Target, a UspA domain protein from Halalkalicoccus: MQILVPIDGSGSSFDALRFGVEFARGFDADLAVVHFAAERTEATDDLFERARGEIRDGGLEADPELIETDVVTESGAARKVGERIVSLARERGYDHVVMGRATSGRLERFVVGSASEAVVEESDLPVTLIP

Starting binder, an antibody Fv: VH: QVQLQESGPGLVAPSQSLSITCTVSGFSLTDSFVNWVRQPPGKGLEWLGMILRNDFTLYNSALKSRLSISKDNSKSQVFLKMNSLHTDDTARYYCARDRKKEGFYWGQGTTVTVSS VL: DIVLTQSPASLSASVGETVTITCRASGNIKNFLAWYQQKQGKSPQLLVYYANKLADGVPSRFSGSGSGTQYSLKINSLQPDDFGSYYCQHPFFTTTFGGGTKLEIK

Computed backbone of the complex, before any changes:
Amino acid sequence: MQILVPIDGSGSSFDALRFGVEFARGFDADLAVVHFAAERTEATDDLFERARGEIRDGGLEADPELIETDVVTESGAARKVGERIVSLARERGYDHVVMGRATSGRLERFVVGSASEAVVEESDLPVTLIP
Amino acid sequence: QVQLQESGPGLVAPSQSLSITCTVSGFSLTDSFVNWVRQPPGKGLEWLGMILRNDFTLYNSALKSRLSISKDNSKSQVFLKMNSLHTDDTARYYCARDRKKEGFYWGQGTTVTVSS
Amino acid sequence: DIVLTQSPASLSASVGETVTITCRASGNIKNFLAWYQQKQGKSPQLLVYYANKLADGVPSRFSGSGSGTQYSLKINSLQPDDFGSYYCQHPFFTTTFGGGTKLEIK
Repeated sequence: MQILVPIDGSGSSFDALRFGVEFARGFDADLAVVHFAAERTEATDDLFERARGEIRDGGLEADPELIETDVVTESGAARKVGERIVSLARERGYDHVVMGRATSGRLERFVVGSASEAVVEESDLPVTLIP
Repeated sequence: QVQLQESGPGLVAPSQSLSITCTVSGFSLTDSFVNWVRQPPGKGLEWLGMILRNDFTLYNSALKSRLSISKDNSKSQVFLKMNSLHTDDTARYYCARDRKKEGFYWGQGTTVTVSS
Repeated sequence: DIVLTQSPASLSASVGETVTITCRASGNIKNFLAWYQQKQGKSPQLLVYYANKLADGVPSRFSGSGSGTQYSLKINSLQPDDFGSYYCQHPFFTTTFGGGTKLEIK
């Protein structure tokens, strides 16, 4: 079993990461953690260091991966990122996606939480949304 | 050693709310997830929801608007609340320790009848 | 998202016979499947986990098998105490149960 956790730095995406780590450990499942951005920056490195901390604290080893894409800078980025999550899951054979939900007063840079509706609509892939 | 025991109201009128308490022993609620499952008379098992160690909850999507799961770690108790009861909510209600890929360890269950 | 289809819905068999109950998943569940026995008026009791591992105290005449989307519970040399209902479960996130199989002994 392979579990995909997209992250964007929001609290809800890190709650989703902690949830995914807990399940992956108990099921002896693999954890894949991804972030979508147009390019790698210092903010990307800081995000990945935070994510590695959570993964190690949960007793797993996984290395967060950057998925470079310009769709994050485009109009309708949330839907396009959602579509990219679904296509990535099909290409790589992920069995379950764990995502954070959008919160009140959504921030544009936290696109993963906003993408959750597109992922649910686009796929027969099992998805768990973490409030 | 490990035990879960459900305590509920027995008989409840339609449109009222259901409250069931699951009291656990032999493990800590800070170390385990707990699930709720119901079984209408003569029918199959229906998962209702779960509560994680950190109080996060997941619910059966068909029932989510009516359900609330909470817990008190210090009292070793998990609570199920269900609003706006119908006669179709008549069932035996179980709490269960989540053992992940090893499945569930079940309580004895408590029967709730929804009737006038 | 995962749907479990259990068959048959009911089954009658004689003591000493071998019976097989099946559980089909709507997608690959990679052996994350448990089997339970439920006697009338009692809670479910774990028989098999991870598709083919016997729970502690379960007689060796019970066995689980399968992979991918197709799973089975086999009961060899059926005993009178084996009557009741049997359920499969996919114990992963928002867990899913099969519809059940009622086993009646002639």

The site centers on a target helix carrying Phe19, Glu22, Phe23 and Phe27. Beside it lie the strand residues Ile3, His96 and Thr128 and the loop residues Met1 and Asp95, making a largely hydrophobic surface with a few acidic groups. The antibody's heavy chain lies mainly along the helix, while its light chain reaches across to the strands and loops. Numbering is sequential along each chain and follows no antibody scheme.

All structures and binding outcomes here are computed predictions, with no assay behind them. Each variant is made from, and compared with, the parent sequence, meaning the best design up to that point.

The first variant pairs heavy-chain F56R with light-chain K30I. Heavy-chain Phe56, in CDR-H2, rests against target Asp15, Phe19 and Ile130, while light-chain Lys30, in CDR-L1, touches target Met1 and forms a salt bridge with Asp95. Once these mutations are made, the binder is predicted to grip the target far more loosely than the parent sequence does. No reliable binding arrangement emerges. Putting a charge on a hydrophobic patch and removing a salt bridge could each be responsible.

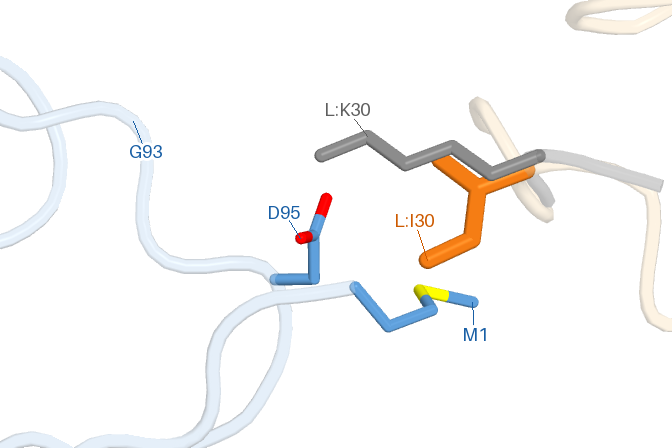
Light-chain K30I overlaid on the parent pose near target Met1, Gly93 and Asp95, with the old side chain gray, the new one orange and target residues blue. These views use one predicted model apiece and draw its polar contacts as dashes; the text goes by what most predictions agree on, which may be fewer bonds.

Heavy-chain L58F changes a CDR-H2 leucine that contacts target Phe19 and Thr128. The predicted binding outlook is strongly negative. The antibody cannot be placed with confidence, perhaps because a rigid ring needs more room than the leucine's space allows.

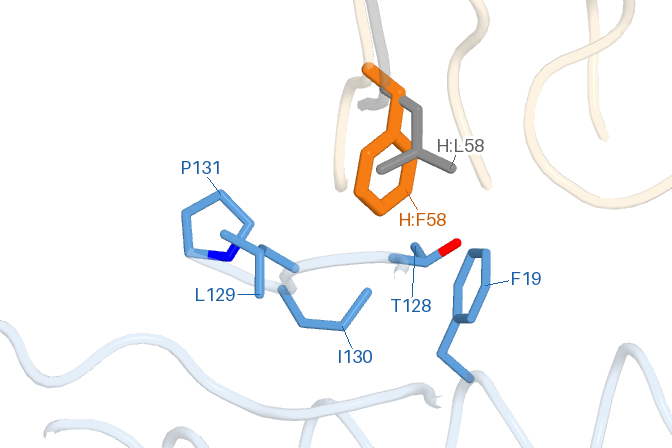
Heavy-chain L58F with target Phe19, Thr128, Ile130 and nearby residues.

Heavy-chain F33L/F56Y alters Phe33 of CDR-H1, which lies against target Glu22 and Phe23, and Phe56, which meets target Asp15, Phe19 and Ile130. Set against the parent sequence, this variant is expected to bind about equally well, and it is not kept. Heavy-chain Leu33 retains only target Phe23, and heavy-chain Tyr56 gives up target Phe19 but hydrogen-bonds to Asp15. Heavy-chain Lys100 also gains a salt bridge to target Glu22. The new polar contacts may offset the lost packing.

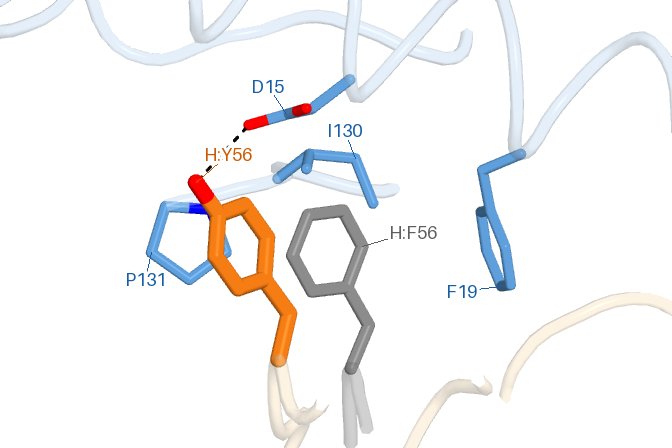
Heavy-chain F56Y with target Asp15, Phe19, Ile130 and Pro131.

Light-chain F93K replaces a CDR-L3 ring nestled among target Ile3, Phe19, Phe23, His96 and Val98. With lysine there, the modelled grip is far looser than that of the parent sequence. The complex has no dependable pose, probably reflecting the cost of burying a charge among mostly nonpolar side chains.

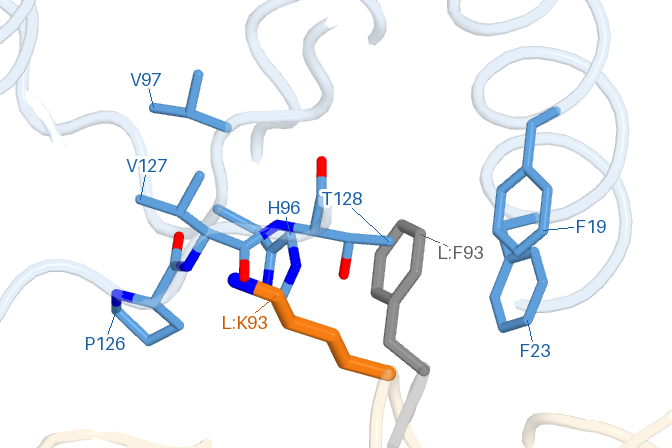
Light-chain F93K overlaid on the parent pose, among target residues including Phe19, Phe23, His96 and Thr128.

Light-chain H90E changes a CDR-L3 histidine that only grazes target Met1. The computed outlook for binding is strongly negative, and no clear docking position is found. So slight a contact does not explain the loss, though the histidine may help shape its loop.

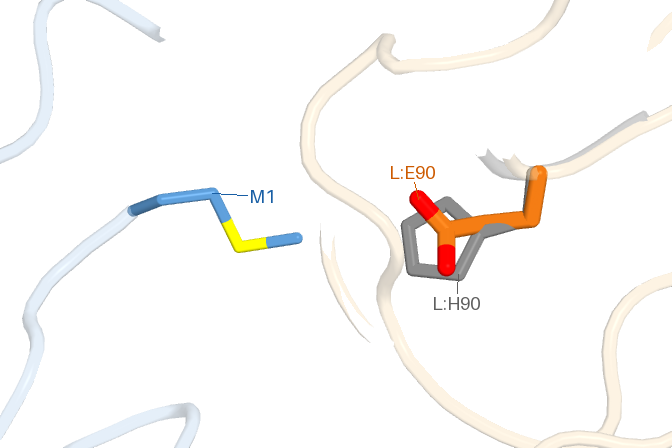
Light-chain H90E overlaid on the parent pose beside target Met1.

Heavy-chain F56L acts alone on the ring that touches target Asp15, Phe19 and Ile130. Compared with the parent sequence, the variant is predicted to bind more tightly, and it becomes the new parent. Heavy-chain Leu56 keeps target Asp15 and Phe19 while releasing Ile130, and light-chain Pro91 now meets target Phe27. A smaller hydrophobic side chain may let the antibody settle more comfortably along the helix.

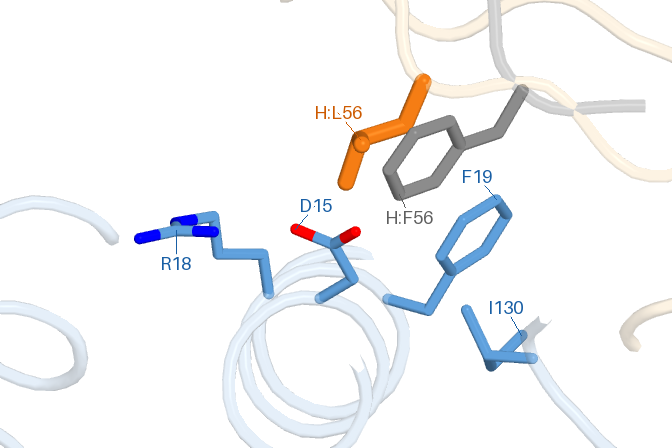
Heavy-chain F56L with target Asp15, Arg18, Phe19 and Ile130.

Light-chain P91A replaces that CDR-L3 proline lying against target Phe27. Once it is made, the binder is expected to hold the target far more loosely than the parent sequence does. Alanine hardly reaches target Phe27, and light-chain Phe93 loses target Phe19, although CDR-H2 gains some contacts with the helix. Proline probably provides both packing and a backbone constraint that positions its neighbors.

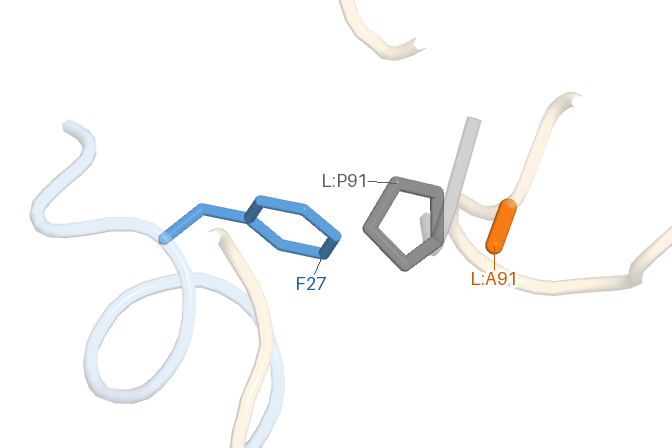
Light-chain P91A beside target Phe27.

Heavy-chain L56V comes together with light-chain F32Y. The leucine contacts target Asp15 and Phe19, and the CDR-L1 phenylalanine contacts target Met1 and Phe27. The predicted binding outlook is negative. Light-chain Tyr32 keeps its contacts and adds a hydrogen bond to the backbone of target Phe27, but heavy-chain Val56 merely brushes target Pro131. Valine may be too short for this position, though the two mutations' effects cannot be separated.

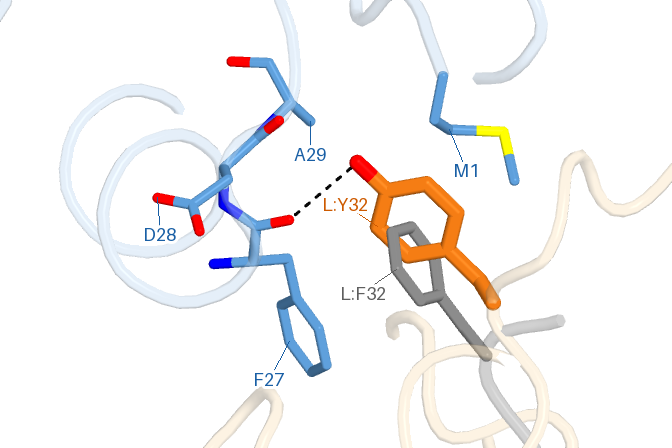
Light-chain F32Y with target Met1, Phe27, Asp28 and Ala29.

Light-chain T94V swaps a hydroxyl for a methyl group on a CDR-L3 residue in marginal contact with target Thr128. Against the parent sequence, the variant is computed to bind more weakly. Valine makes the same marginal contact, so the interface offers no clear explanation. The hydroxyl may matter to the loop itself.

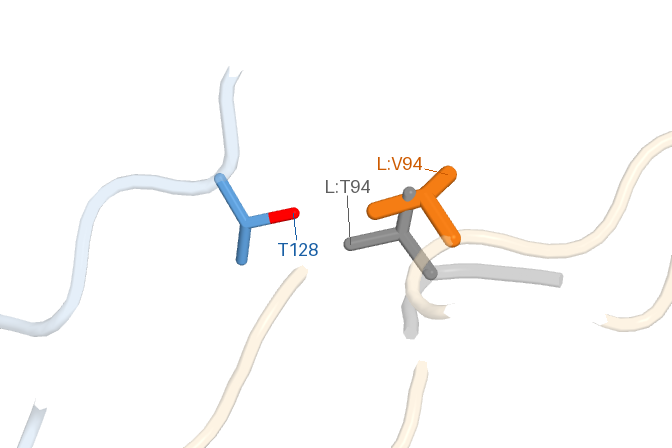
Light-chain T94V beside target Thr128.

Heavy-chain R53F is paired with light-chain F93I. Heavy-chain Arg53, in CDR-H2, forms a salt bridge with target Glu22 but sits near the like charge of Arg25. Light-chain Phe93 at this stage touches target Ile3, Phe19, Gly20, Phe23, His96, Val98 and Thr128. With both mutations made, the binder is predicted to grip more tightly than the parent sequence does, and both are carried forward.

Heavy-chain Phe53 lies against target Glu22 and Gly26, with a backbone hydrogen bond to Glu22, and heavy-chain Leu52 gains target Glu22 and Phe23. Light-chain Ile93 still reaches target Ile3, Phe23, His96 and Thr128. Relief of charge repulsion and closer packing on the helix may outweigh the lost salt bridge, but neither mutation can be credited alone.

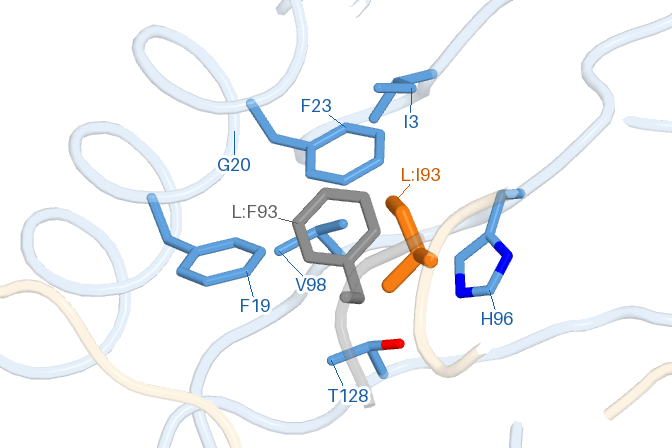
Light-chain F93I among target residues including Ile3, Phe19, Phe23, His96 and Thr128.

Light-chain F92L changes a CDR-L3 ring surrounded by target Met1, Ile3, Phe23, Phe27, Ala29 and His96. The modelled binding outlook is strongly negative. Leucine keeps only target Met1, Phe27 and His96, while light-chain Lys30 and Phe32 lose their packing against target Met1 and Phe27, respectively. The broad ring seems to fill a space that leucine cannot.

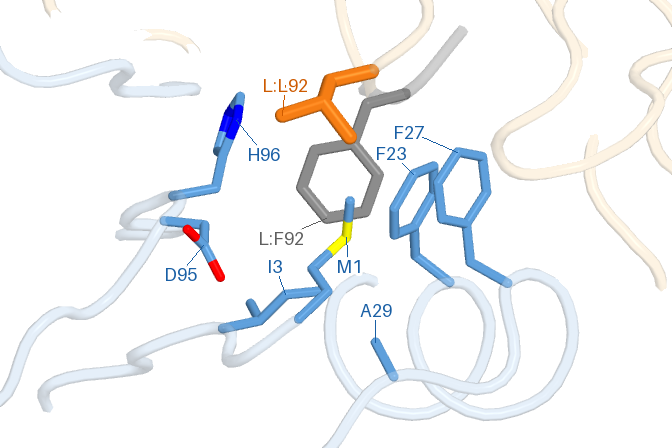
Light-chain F92L among target residues including Met1, Ile3, Phe23, Phe27 and His96.

Heavy-chain D98T replaces a CDR-H3 aspartate that just skims target Phe27. Relative to the parent sequence, the variant is expected to bind more tightly, and it takes over as parent. Heavy-chain Thr98 packs against target Phe27, as heavy-chain Phe33 and Met50 now do too. Removing a charge beside that ring and adding a methyl group plausibly lets the heavy chain close around it.

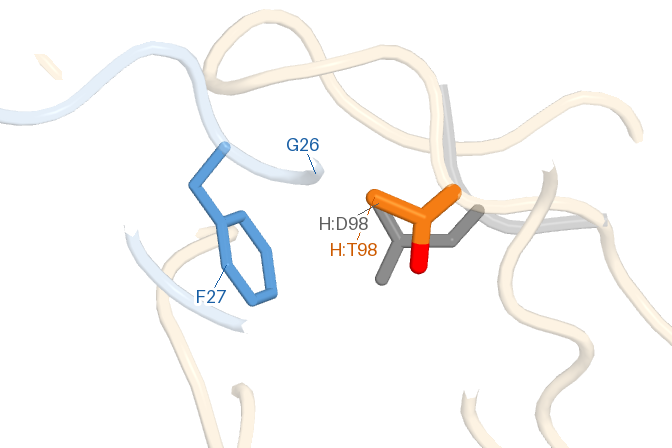
Heavy-chain D98T with target Gly26 and Phe27.

Heavy-chain L58F now appears with light-chain F92Y. In the current parent, the leucine touches target Phe23 and Thr128, and the phenylalanine touches target Met1, Ile3, Phe27 and Ala29. Once both are changed, the predicted grip is far looser than that of the parent sequence, and the bound arrangement is uncertain. Heavy-chain L58F was very unfavorable alone in the starting design and may be enough to explain this, leaving the effect of the tyrosine hydroxyl unknown.

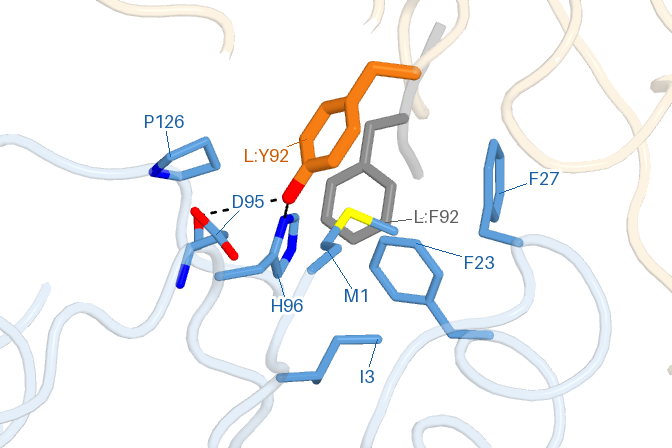
Light-chain F92Y among target residues including Met1, Ile3, Phe27 and His96.

Heavy-chain N54D alters a CDR-H2 asparagine that hydrogen-bonds to target Glu22. The computed binding outlook is neutral, so the parent sequence stays. Aspartate keeps a backbone hydrogen bond and packs against target Glu22, despite bringing a like charge close. Those contacts, or exposure to solvent, may soften the repulsion.

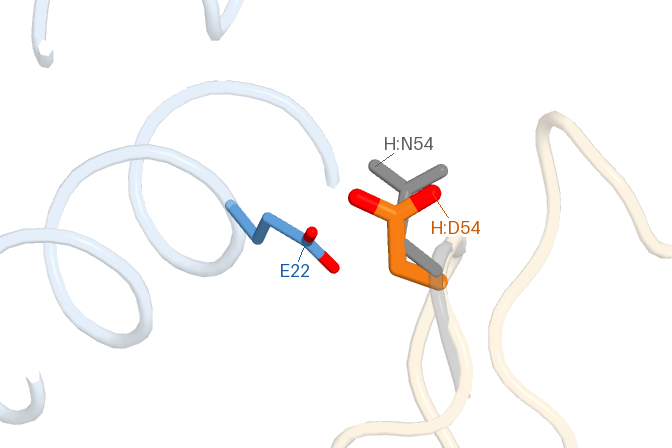
Heavy-chain N54D beside target Glu22.

Heavy-chain T98N/K100G changes two CDR-H3 residues: the threonine against target Phe27 and a lysine lightly touching target Gly26, Phe27 and Asp28. Next to the parent sequence, this variant is predicted to bind more weakly. Heavy-chain Asn98 still contacts target Phe27, but heavy-chain Met50 loses that ring and heavy-chain Lys101 loses target Met1. A more polar side chain, or a loop made more flexible by glycine, could account for the decline.

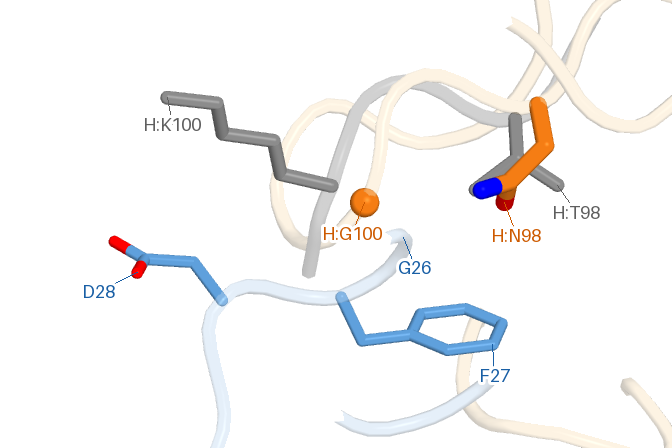
Heavy-chain T98N/K100G with target Gly26, Phe27 and Asp28.

The best design overall carries heavy-chain R53F/F56L/D98T and light-chain F93I. It is predicted to bind far better than the starting antibody, and its interface is modelled with confidence.

Final binder: VH: QVQLQESGPGLVAPSQSLSITCTVSGFSLTDSFVNWVRQPPGKGLEWLGMILFNDLTLYNSALKSRLSISKDNSKSQVFLKMNSLHTDDTARYYCARTRKKEGFYWGQGTTVTVSS VL: DIVLTQSPASLSASVGETVTITCRASGNIKNFLAWYQQKQGKSPQLLVYYANKLADGVPSRFSGSGSGTQYSLKINSLQPDDFGSYYCQHPFITTTFGGGTKLEIK

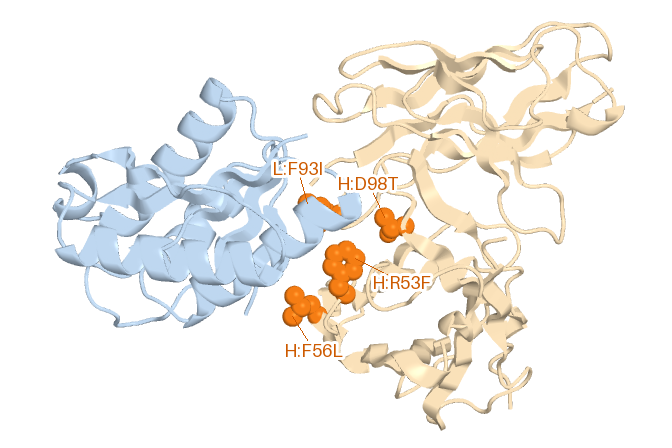
The whole final complex, with the target pale blue, the binder pale orange and the side chains that differ from the start as orange spheres.

For this target, the predictions favor well-fitted hydrophobic side chains over its Phe19, Phe23 and Phe27. In the light chain, that means proline at 91, phenylalanine at 92 against target Met1, Ile3 and Phe27, and a nonpolar residue such as isoleucine at 93. Light-chain His90 and Thr94 are worth keeping despite their slight contacts, and light-chain Lys30 retains its salt bridge to target Asp95, though its contribution is not isolated.

In the heavy chain, the predictions favor leucine at 56 and 58 and a small, uncharged threonine at 98 beside target Phe27. Heavy-chain Phe53 is favored in combination with light-chain Ile93, while heavy-chain position 54 accepts either asparagine or aspartate beside target Glu22. The changes to avoid are charges on the hydrophobic patch, an aromatic ring at heavy-chain 58, and removal of the ring at light-chain 92 or the proline next to it.